A binder for this site on a DUF2829 domain-containing protein has to satisfy two kinds of surface at once. The target's strands display aromatic rings beside a charged lysine, while its loops mix greasy side chains with polar groups that need partners once water is pushed aside.

The target sequence: MLTFGAAIEALKQGKRTCRTGWNGKGMWLALVLGYDYNPQADRGTVHALGCEKLPWIGMKTADNKFVPWLASQTDVLAEDWQILEP

The starting design, a helical minibinder of 94 residues: SEREEEIRLVKEDLRKEIRDARELLEEVKRYKKEGKLVLDSAEYYVSKAEINIIKSFIKLARRYVRKRGIKDEEIEELLRELERIRKRAAKTVS

All structures and outcomes here are computed, and none has been checked by experiment. Each mutant is made from the best design so far, called the parent, and compared with it. Replacements are always in the binder.

Q: Tyr45, in the binder's second helix, rests against the target's Trp28, Lys60 and Phe66. What does Y45H do?

A: It is predicted to strengthen binding, and this mutant becomes the parent. His45 keeps the same partners, while the binder's Glu50 and Ile53 now reach the target's Leu33. The smaller ring may let the helix settle closer.

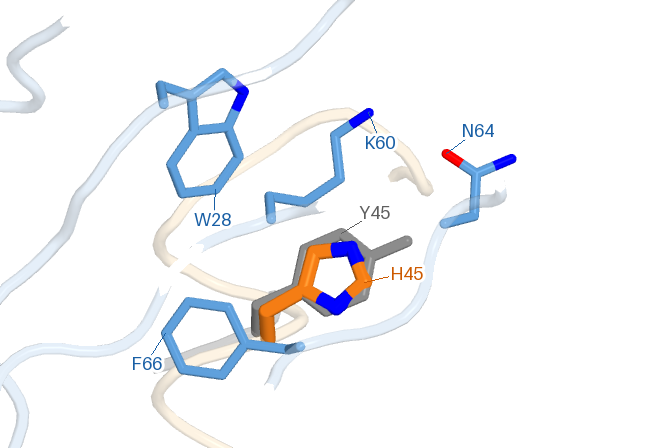
Y45H, with the old side chain in gray, the new one in orange, and the target's Trp28, Lys60, Asn64 and Phe66 in blue. These views use one predicted model apiece and draw its polar contacts as dashes; the text goes by what most predictions agree on, which may be fewer bonds.

Q: Further along that helix, Glu50 touches the target's Leu33, and Leu60 its Cys51. How does E50K+L60V fare?

A: This mutant is predicted to bind more tightly, and both replacements are carried forward. Lys50 lies against the target's Val32 and Tyr35, and Val60 meets its Gln40. Tyr35 also gains a hydrogen bond from the backbone of the binder's Asp20. Drawing in that tyrosine may be the benefit, though neither replacement can be credited alone.

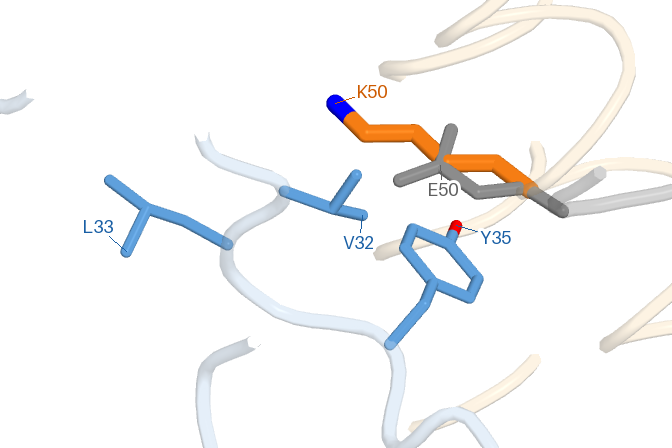
E50K beside the target's Val32, Leu33 and Tyr35.

Q: The binder's Ser56 sits against Pro39 in a target loop. What happens with S56L?

A: Predicted binding becomes much weaker, so the parent stays. Leu56 finds no lasting partner, and the binder's Ile53 loses the target's Tyr35 and Asp36. There is probably too little room beside the loop for leucine.

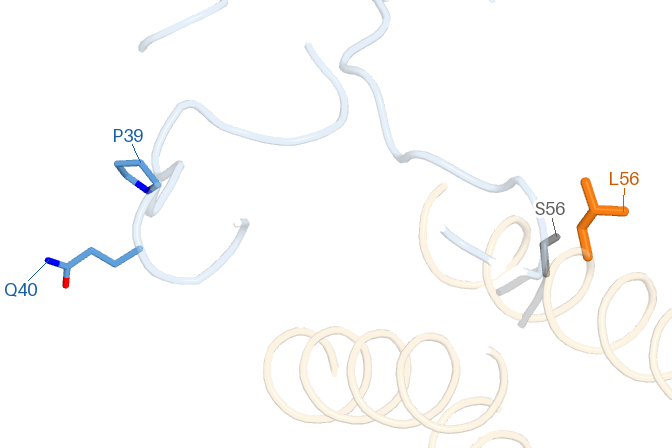
S56L with the target's Pro39 and Gln40.

Q: What about S56F+V60Y, which puts aromatic rings where the binder meets the target's Pro39 and Gln40?

A: The pair is predicted to weaken binding and is dropped. Phe56 makes no stable contact, Tyr60 turns to the target's Leu49, and the binder's Asp20 and Lys50 let go of the target's Tyr35. Crowding at position 56 would again fit, but either ring could contribute.

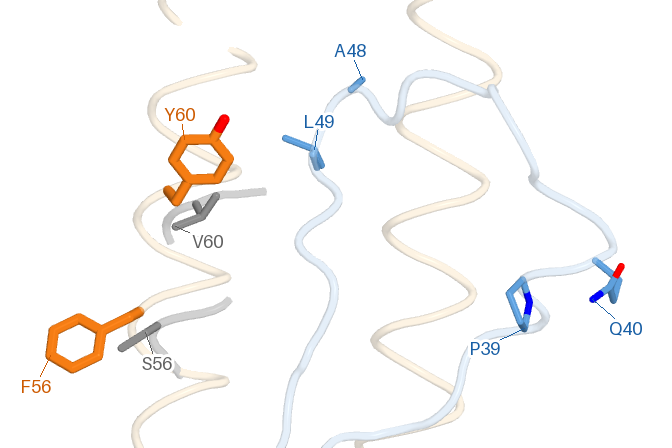
S56F+V60Y near the target's Pro39, Gln40, Ala48 and Leu49.

Q: The binder's His45 touches the target's Trp28, Lys60, Asn64 and Phe66, while its Ile53 nestles among the target's Tyr35, Asp36, Tyr37, Pro39 and Trp56. What comes of H45Y+I53G?

A: The mutant is predicted to bind far more weakly. Tyr45 misses Asn64, Gly53 holds on to nothing, and the binder shifts on the target. Undoing the earlier histidine replacement probably costs something, as may glycine, which offers no side chain and tends to loosen helices.

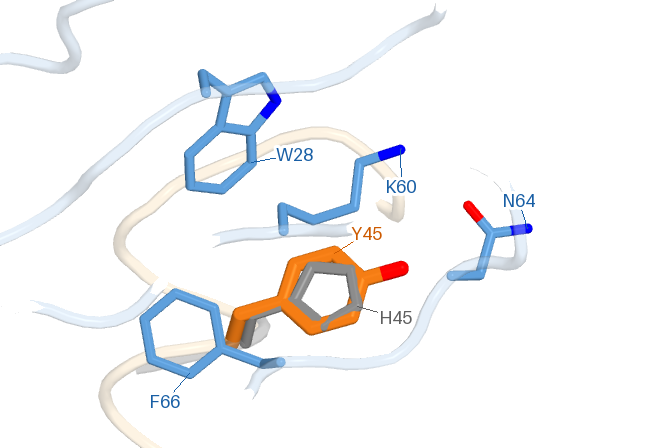
H45Y among the target's Trp28, Lys60, Asn64 and Phe66.

Q: Ala21, in the binder's first helix, grazes the target's Tyr35, and Phe57, in the second, contacts the target's Pro39 and Leu49. How does A21F+F57W compare?

A: It is predicted to weaken binding sharply. Phe21 does reach Tyr35, and Trp57 touches Leu49 and hydrogen-bonds to the backbone of the target's Cys51. Elsewhere, however, the binder's Asp40 loses its salt bridge and hydrogen bond to the target's Arg16. Making room for larger rings may disturb that distant anchor.

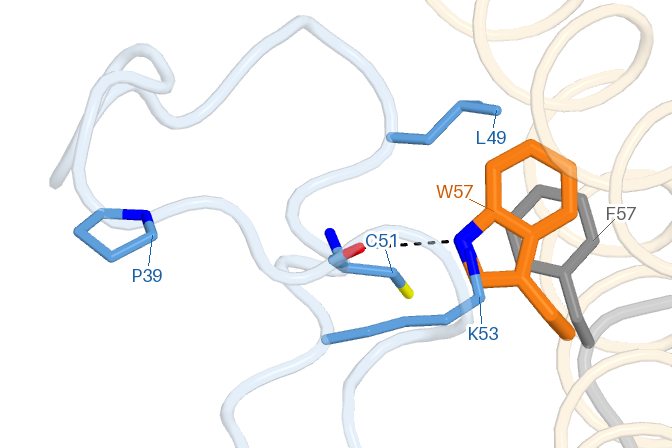
F57W with the target's Pro39, Leu49, Cys51 and Lys53.

Q: Ser41, in the loop before the binder's second helix, only brushes the target's Trp28. What is the effect of S41E?

A: Binding is predicted to be far weaker, and the mutant cannot be placed reliably on the target. The slight original contact does not explain this. Serine often caps the start of a helix, so it may be supporting the binder's own shape.

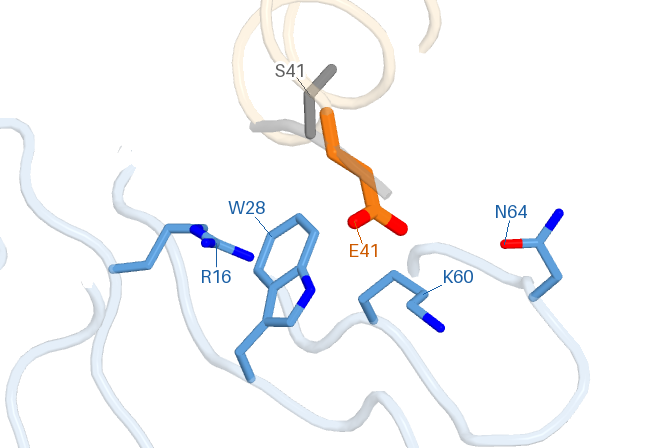
S41E near the target's Arg16, Trp28, Lys60 and Asn64.

Q: The binder's Ile53 contacts the target's Trp56 and the loop from Tyr35 to Pro39. What does I53S do there?

A: The mutant is predicted to bind more tightly and becomes the parent. Ser53 stays against Tyr35 and adds a hydrogen bond to the backbone of the target's Asp36. The binder's Asp13 and Leu14 also pick up the target's Leu49. A small hydroxyl apparently suits this loop, whose backbone offers a polar partner that isoleucine's side chain cannot use.

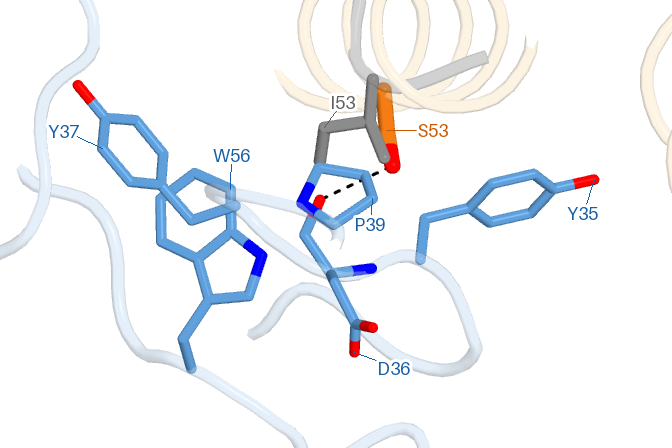
I53S among the target's Tyr35, Asp36, Tyr37, Pro39 and Trp56.

Q: The binder's Lys50 lies along the target's Val32 and Tyr35. How does K50W turn out?

A: A large loss of binding is predicted, with no dependable arrangement of the complex. Lysine's slim, flexible chain may fit a gap that a rigid double ring cannot.

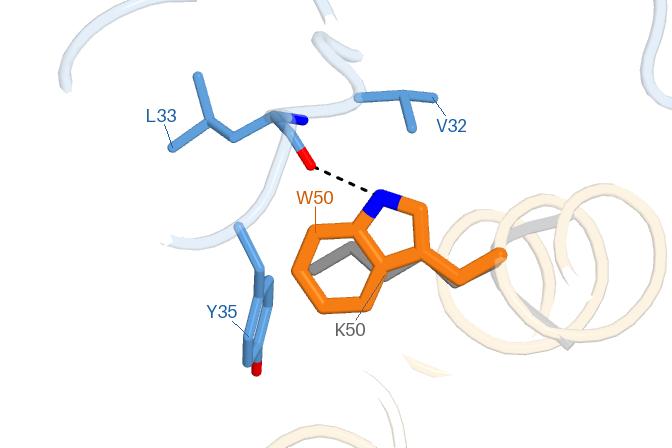
K50W beside the target's Val32, Leu33 and Tyr35.

Q: The binder's Ser53 now touches the target's Tyr35 and bonds to its Asp36 backbone. What follows from S53M?

A: This replacement is predicted to weaken binding greatly. Met53 reaches the target's Trp56 but gives up both of serine's contacts, and the binder's Ile54 and Ser56 also come away from the loop. The longer side chain seems to push that loop off the helix.

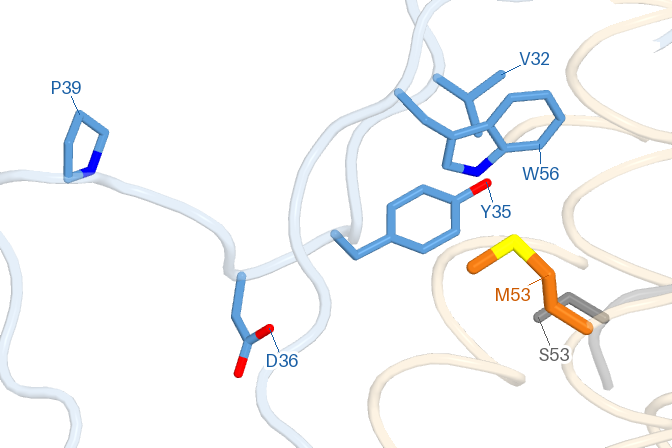
S53M with the target's Tyr35, Asp36, Pro39 and Trp56.

Q: The binder's Ser41 skims the target's Trp28, and its Val46 meets the target's Val32 and Phe66. What does S41D+V46I bring?

A: The mutant is predicted to bind more weakly. Asp41 still only skims Trp28, while Ile46 keeps Phe66 and trades Val32 for the target's Ala30. The binder's Asp40 loses hydrogen bonds to the target's Arg16 and Trp28 and a salt bridge to its Lys60. That is the likely cost, though it cannot be assigned to either replacement.

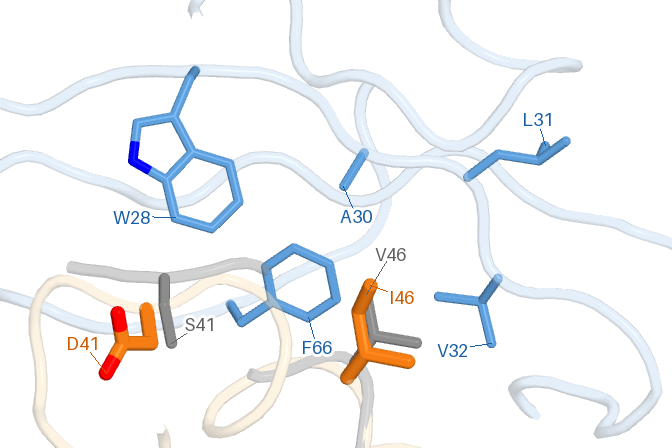
S41D+V46I near the target's Trp28, Ala30, Val32 and Phe66.

Q: The binder's Val60 fits against the target's Gln40 and Ala41. Does V60Q make a difference?

A: Yes, it is predicted to weaken binding. Gln60 makes only glancing contact with the target's Pro39 and Ala41. A compact nonpolar side chain probably sits more snugly here than a flexible amide.

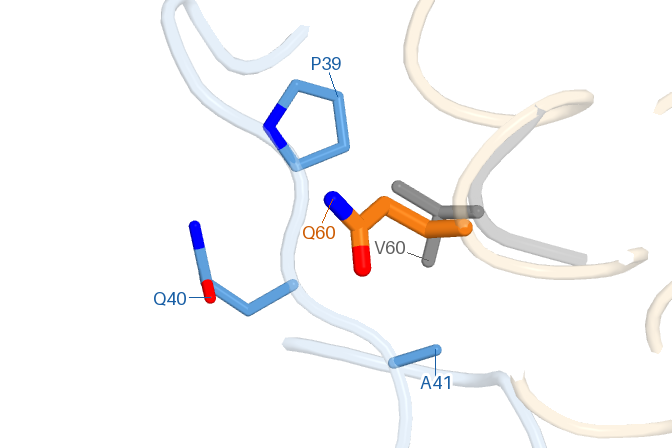
V60Q beside the target's Pro39, Gln40 and Ala41.

Q: The methyl group of the binder's Ala49 faces the target's Trp56 and Phe66. What happens when A49G removes it?

A: Predicted binding falls steeply, and no trustworthy placement emerges. Glycine would be expected to leave a hole beside the rings and make the helix less stable, and either could account for the loss.

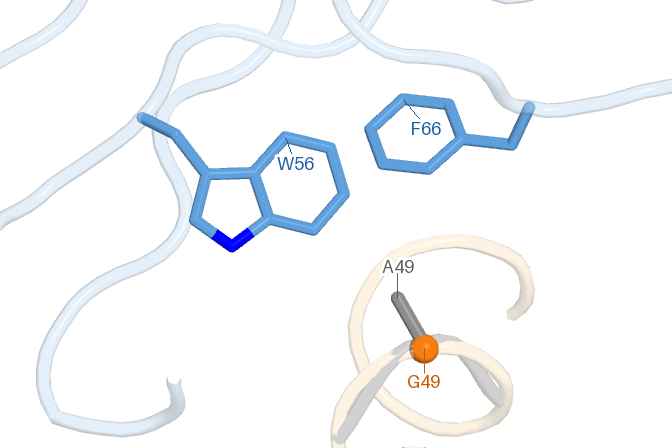
A49G laid onto the parent's pose, with the target's Trp56 and Phe66.

Q: Glu17, in the binder's first helix, forms a salt bridge with the target's Lys53. How does E17K fare?

A: It is predicted to bind much more weakly, and its position on the target is uncertain. The simplest reading is that an attraction has become a repulsion between two lysines.

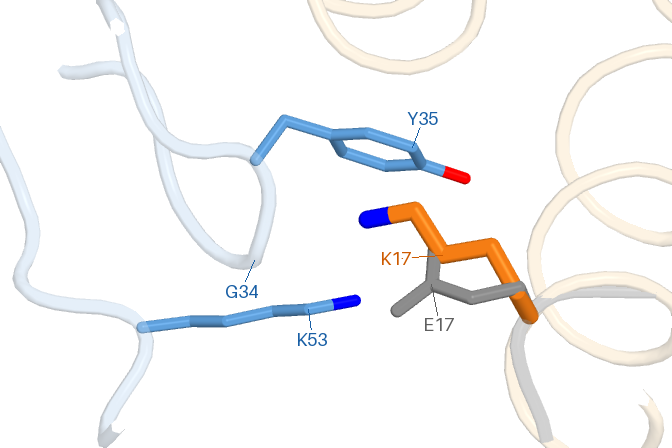
E17K laid onto the parent's pose, with the target's Gly34, Tyr35 and Lys53.

Q: The binder's Asp20 bonds through its backbone to the target's Tyr35, and its Tyr64 covers the target's Ala41, Ala48 and Leu49. What about D20F+Y64L?

A: Together they are predicted to weaken binding severely, leaving no reliable complex to inspect. The loss of an acid, the loss of a broad ring, or both could be responsible.

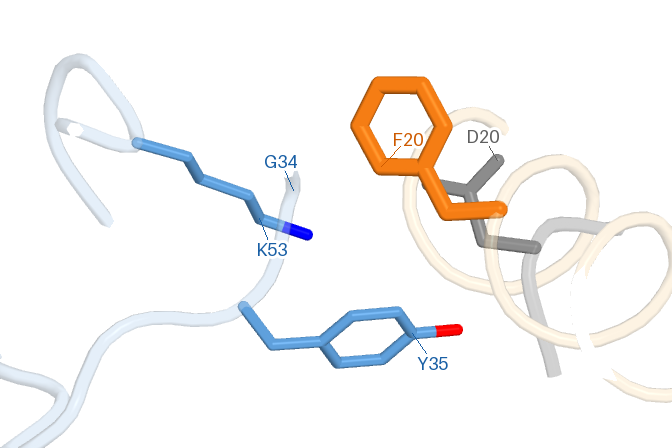
D20F laid onto the parent's pose, with the target's Gly34, Tyr35 and Lys53.

Q: And D20H alone, at the same residue whose backbone bonds to the target's Tyr35?

A: Much weaker binding is predicted here too. His20 leans on Tyr35 without the hydrogen bond, the binder's Lys50 and Ser53 lose that tyrosine, and Ser53 exchanges the target's Asp36 for its Lys53. A ring at position 20 may displace Tyr35 from the second helix.

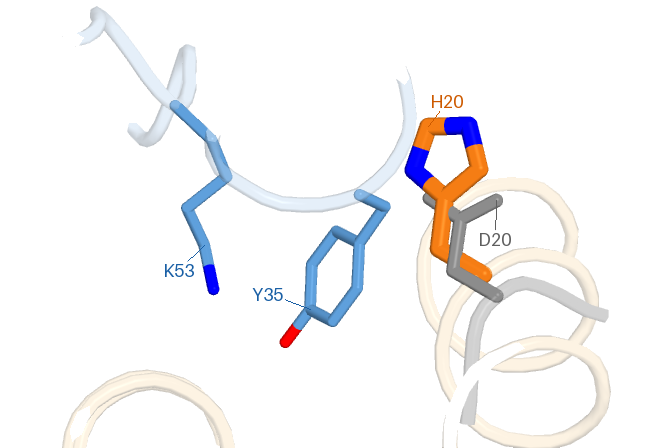
D20H with the target's Tyr35 and Lys53.

Q: The binder's Asp13 hydrogen-bonds to the target's His47 and the backbone of its Ala48 and Leu49, while the binder's Lys50 touches the target's Val32 and Tyr35. What does D13Y+K50Y do?

A: The mutant is predicted to bind far more weakly. Tyr13 spreads over the target's Val46, His47, Leu49 and Gly50, keeping a bond to His47 but none to the backbone. Tyr50 leaves Tyr35 and bonds to the backbone of the target's Leu33. The new contacts apparently fail to repay the lost ones, though each replacement's share is unknown.

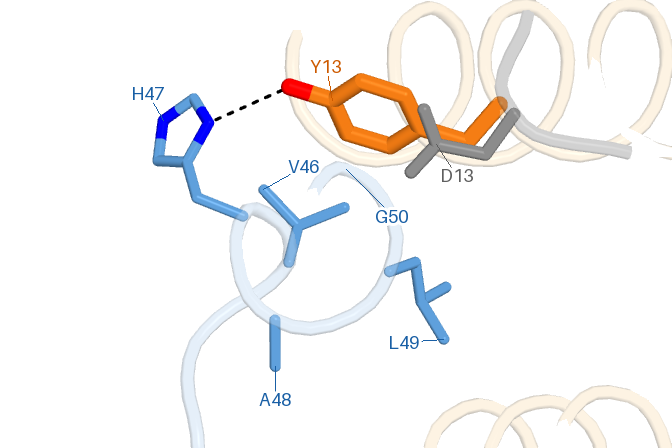
D13Y beside the target's loop from Val46 to Gly50.

Q: Leu9, early in the binder's first helix, lightly touches the target's Val46 and Ala48. What is the result of L9Q?

A: Predicted binding is essentially unchanged, and the parent is kept. Gln9 has no consistent partner, and the binder's Asp13 and Leu14 each lose a contact with the target's Leu49. Position 9 seems to lie on the fringe of the interface.

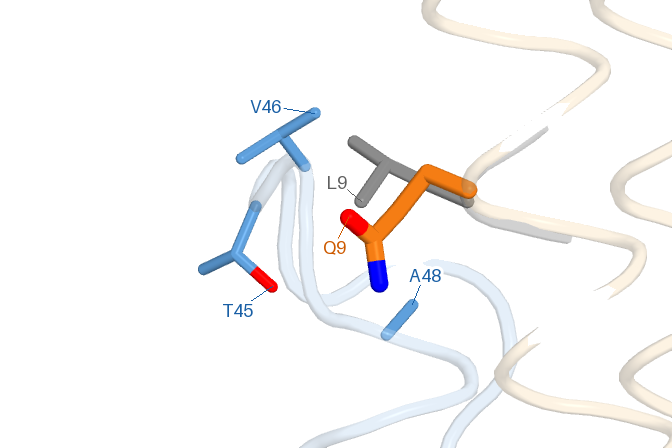
L9Q near the target's Thr45, Val46 and Ala48.

Q: Leu24, further along the same helix, just reaches the target's Tyr35. How does L24Y compare?

A: It is predicted to weaken binding substantially. Tyr24 hydrogen-bonds to the target's Lys53, but the binder's Asp20 loses its bond to Tyr35, and its Leu14 and Lys50 part from the target's Leu49 and Val32, respectively. The new bond may come at the price of a poorer overall fit.

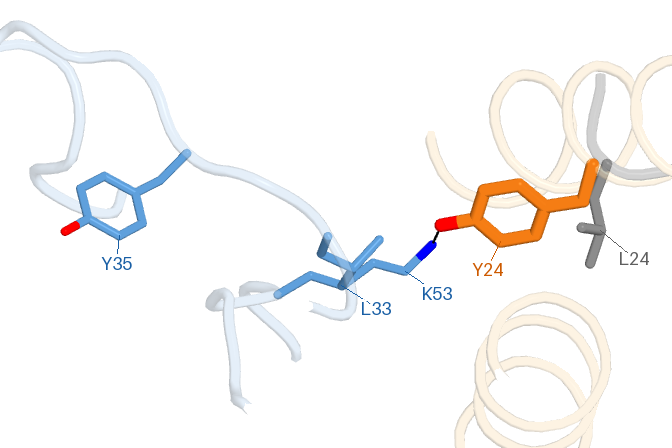
L24Y with the target's Leu33, Tyr35 and Lys53.

The best design overall carries Y45H+E50K+I53S+L60V and is predicted to bind much more tightly than the starting design.

Its sequence: SEREEEIRLVKEDLRKEIRDARELLEEVKRYKKEGKLVLDSAEYHVSKAKINSIKSFIKVARRYVRKRGIKDEEIEELLRELERIRKRAAKTVS

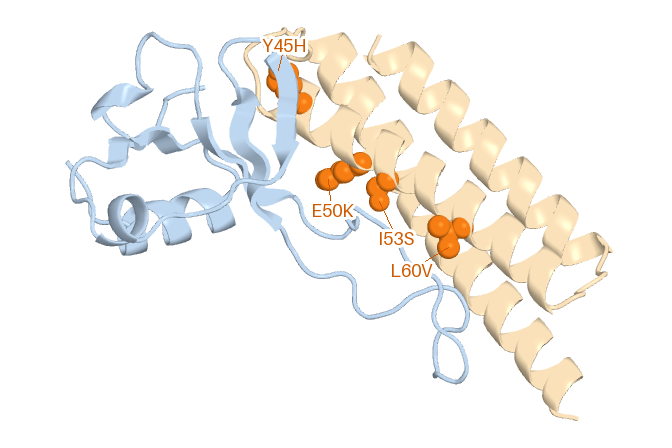
The final complex, with the target in pale blue, the binder in pale orange, and the side chains that differ from the start as orange spheres.

Against this target's strands, the predictions favor histidine over tyrosine at binder position 45, with compact nonpolar Val46 and Ala49 alongside. They also favor leaving the binder's Asp40 tied to the target's Arg16, Trp28 and Lys60, and keeping serine at binder position 41.

Along the target's loop from Tyr35 to Ala41, the favored binder side chains are slim or small: lysine at 50, a hydrogen-bonding serine at 53, serine at 56 and valine at 60. The first helix does best with its acids in place, Asp13 facing the target's loop backbone, Glu17 its Lys53 and Asp20 its Tyr35. The binder's Val10, Leu14, Phe57, Ala61 and Tyr64 give the target's Leu49 a hydrophobic surround.

The predictions argue against glycine at binder position 49, a positive charge at 17, an acid at 41, rings at 20, 24 or 50, and bulk at 53 or 56. On this surface, a larger side chain often makes a new contact while costing others, so each replacement is best judged by what happens across the whole interface.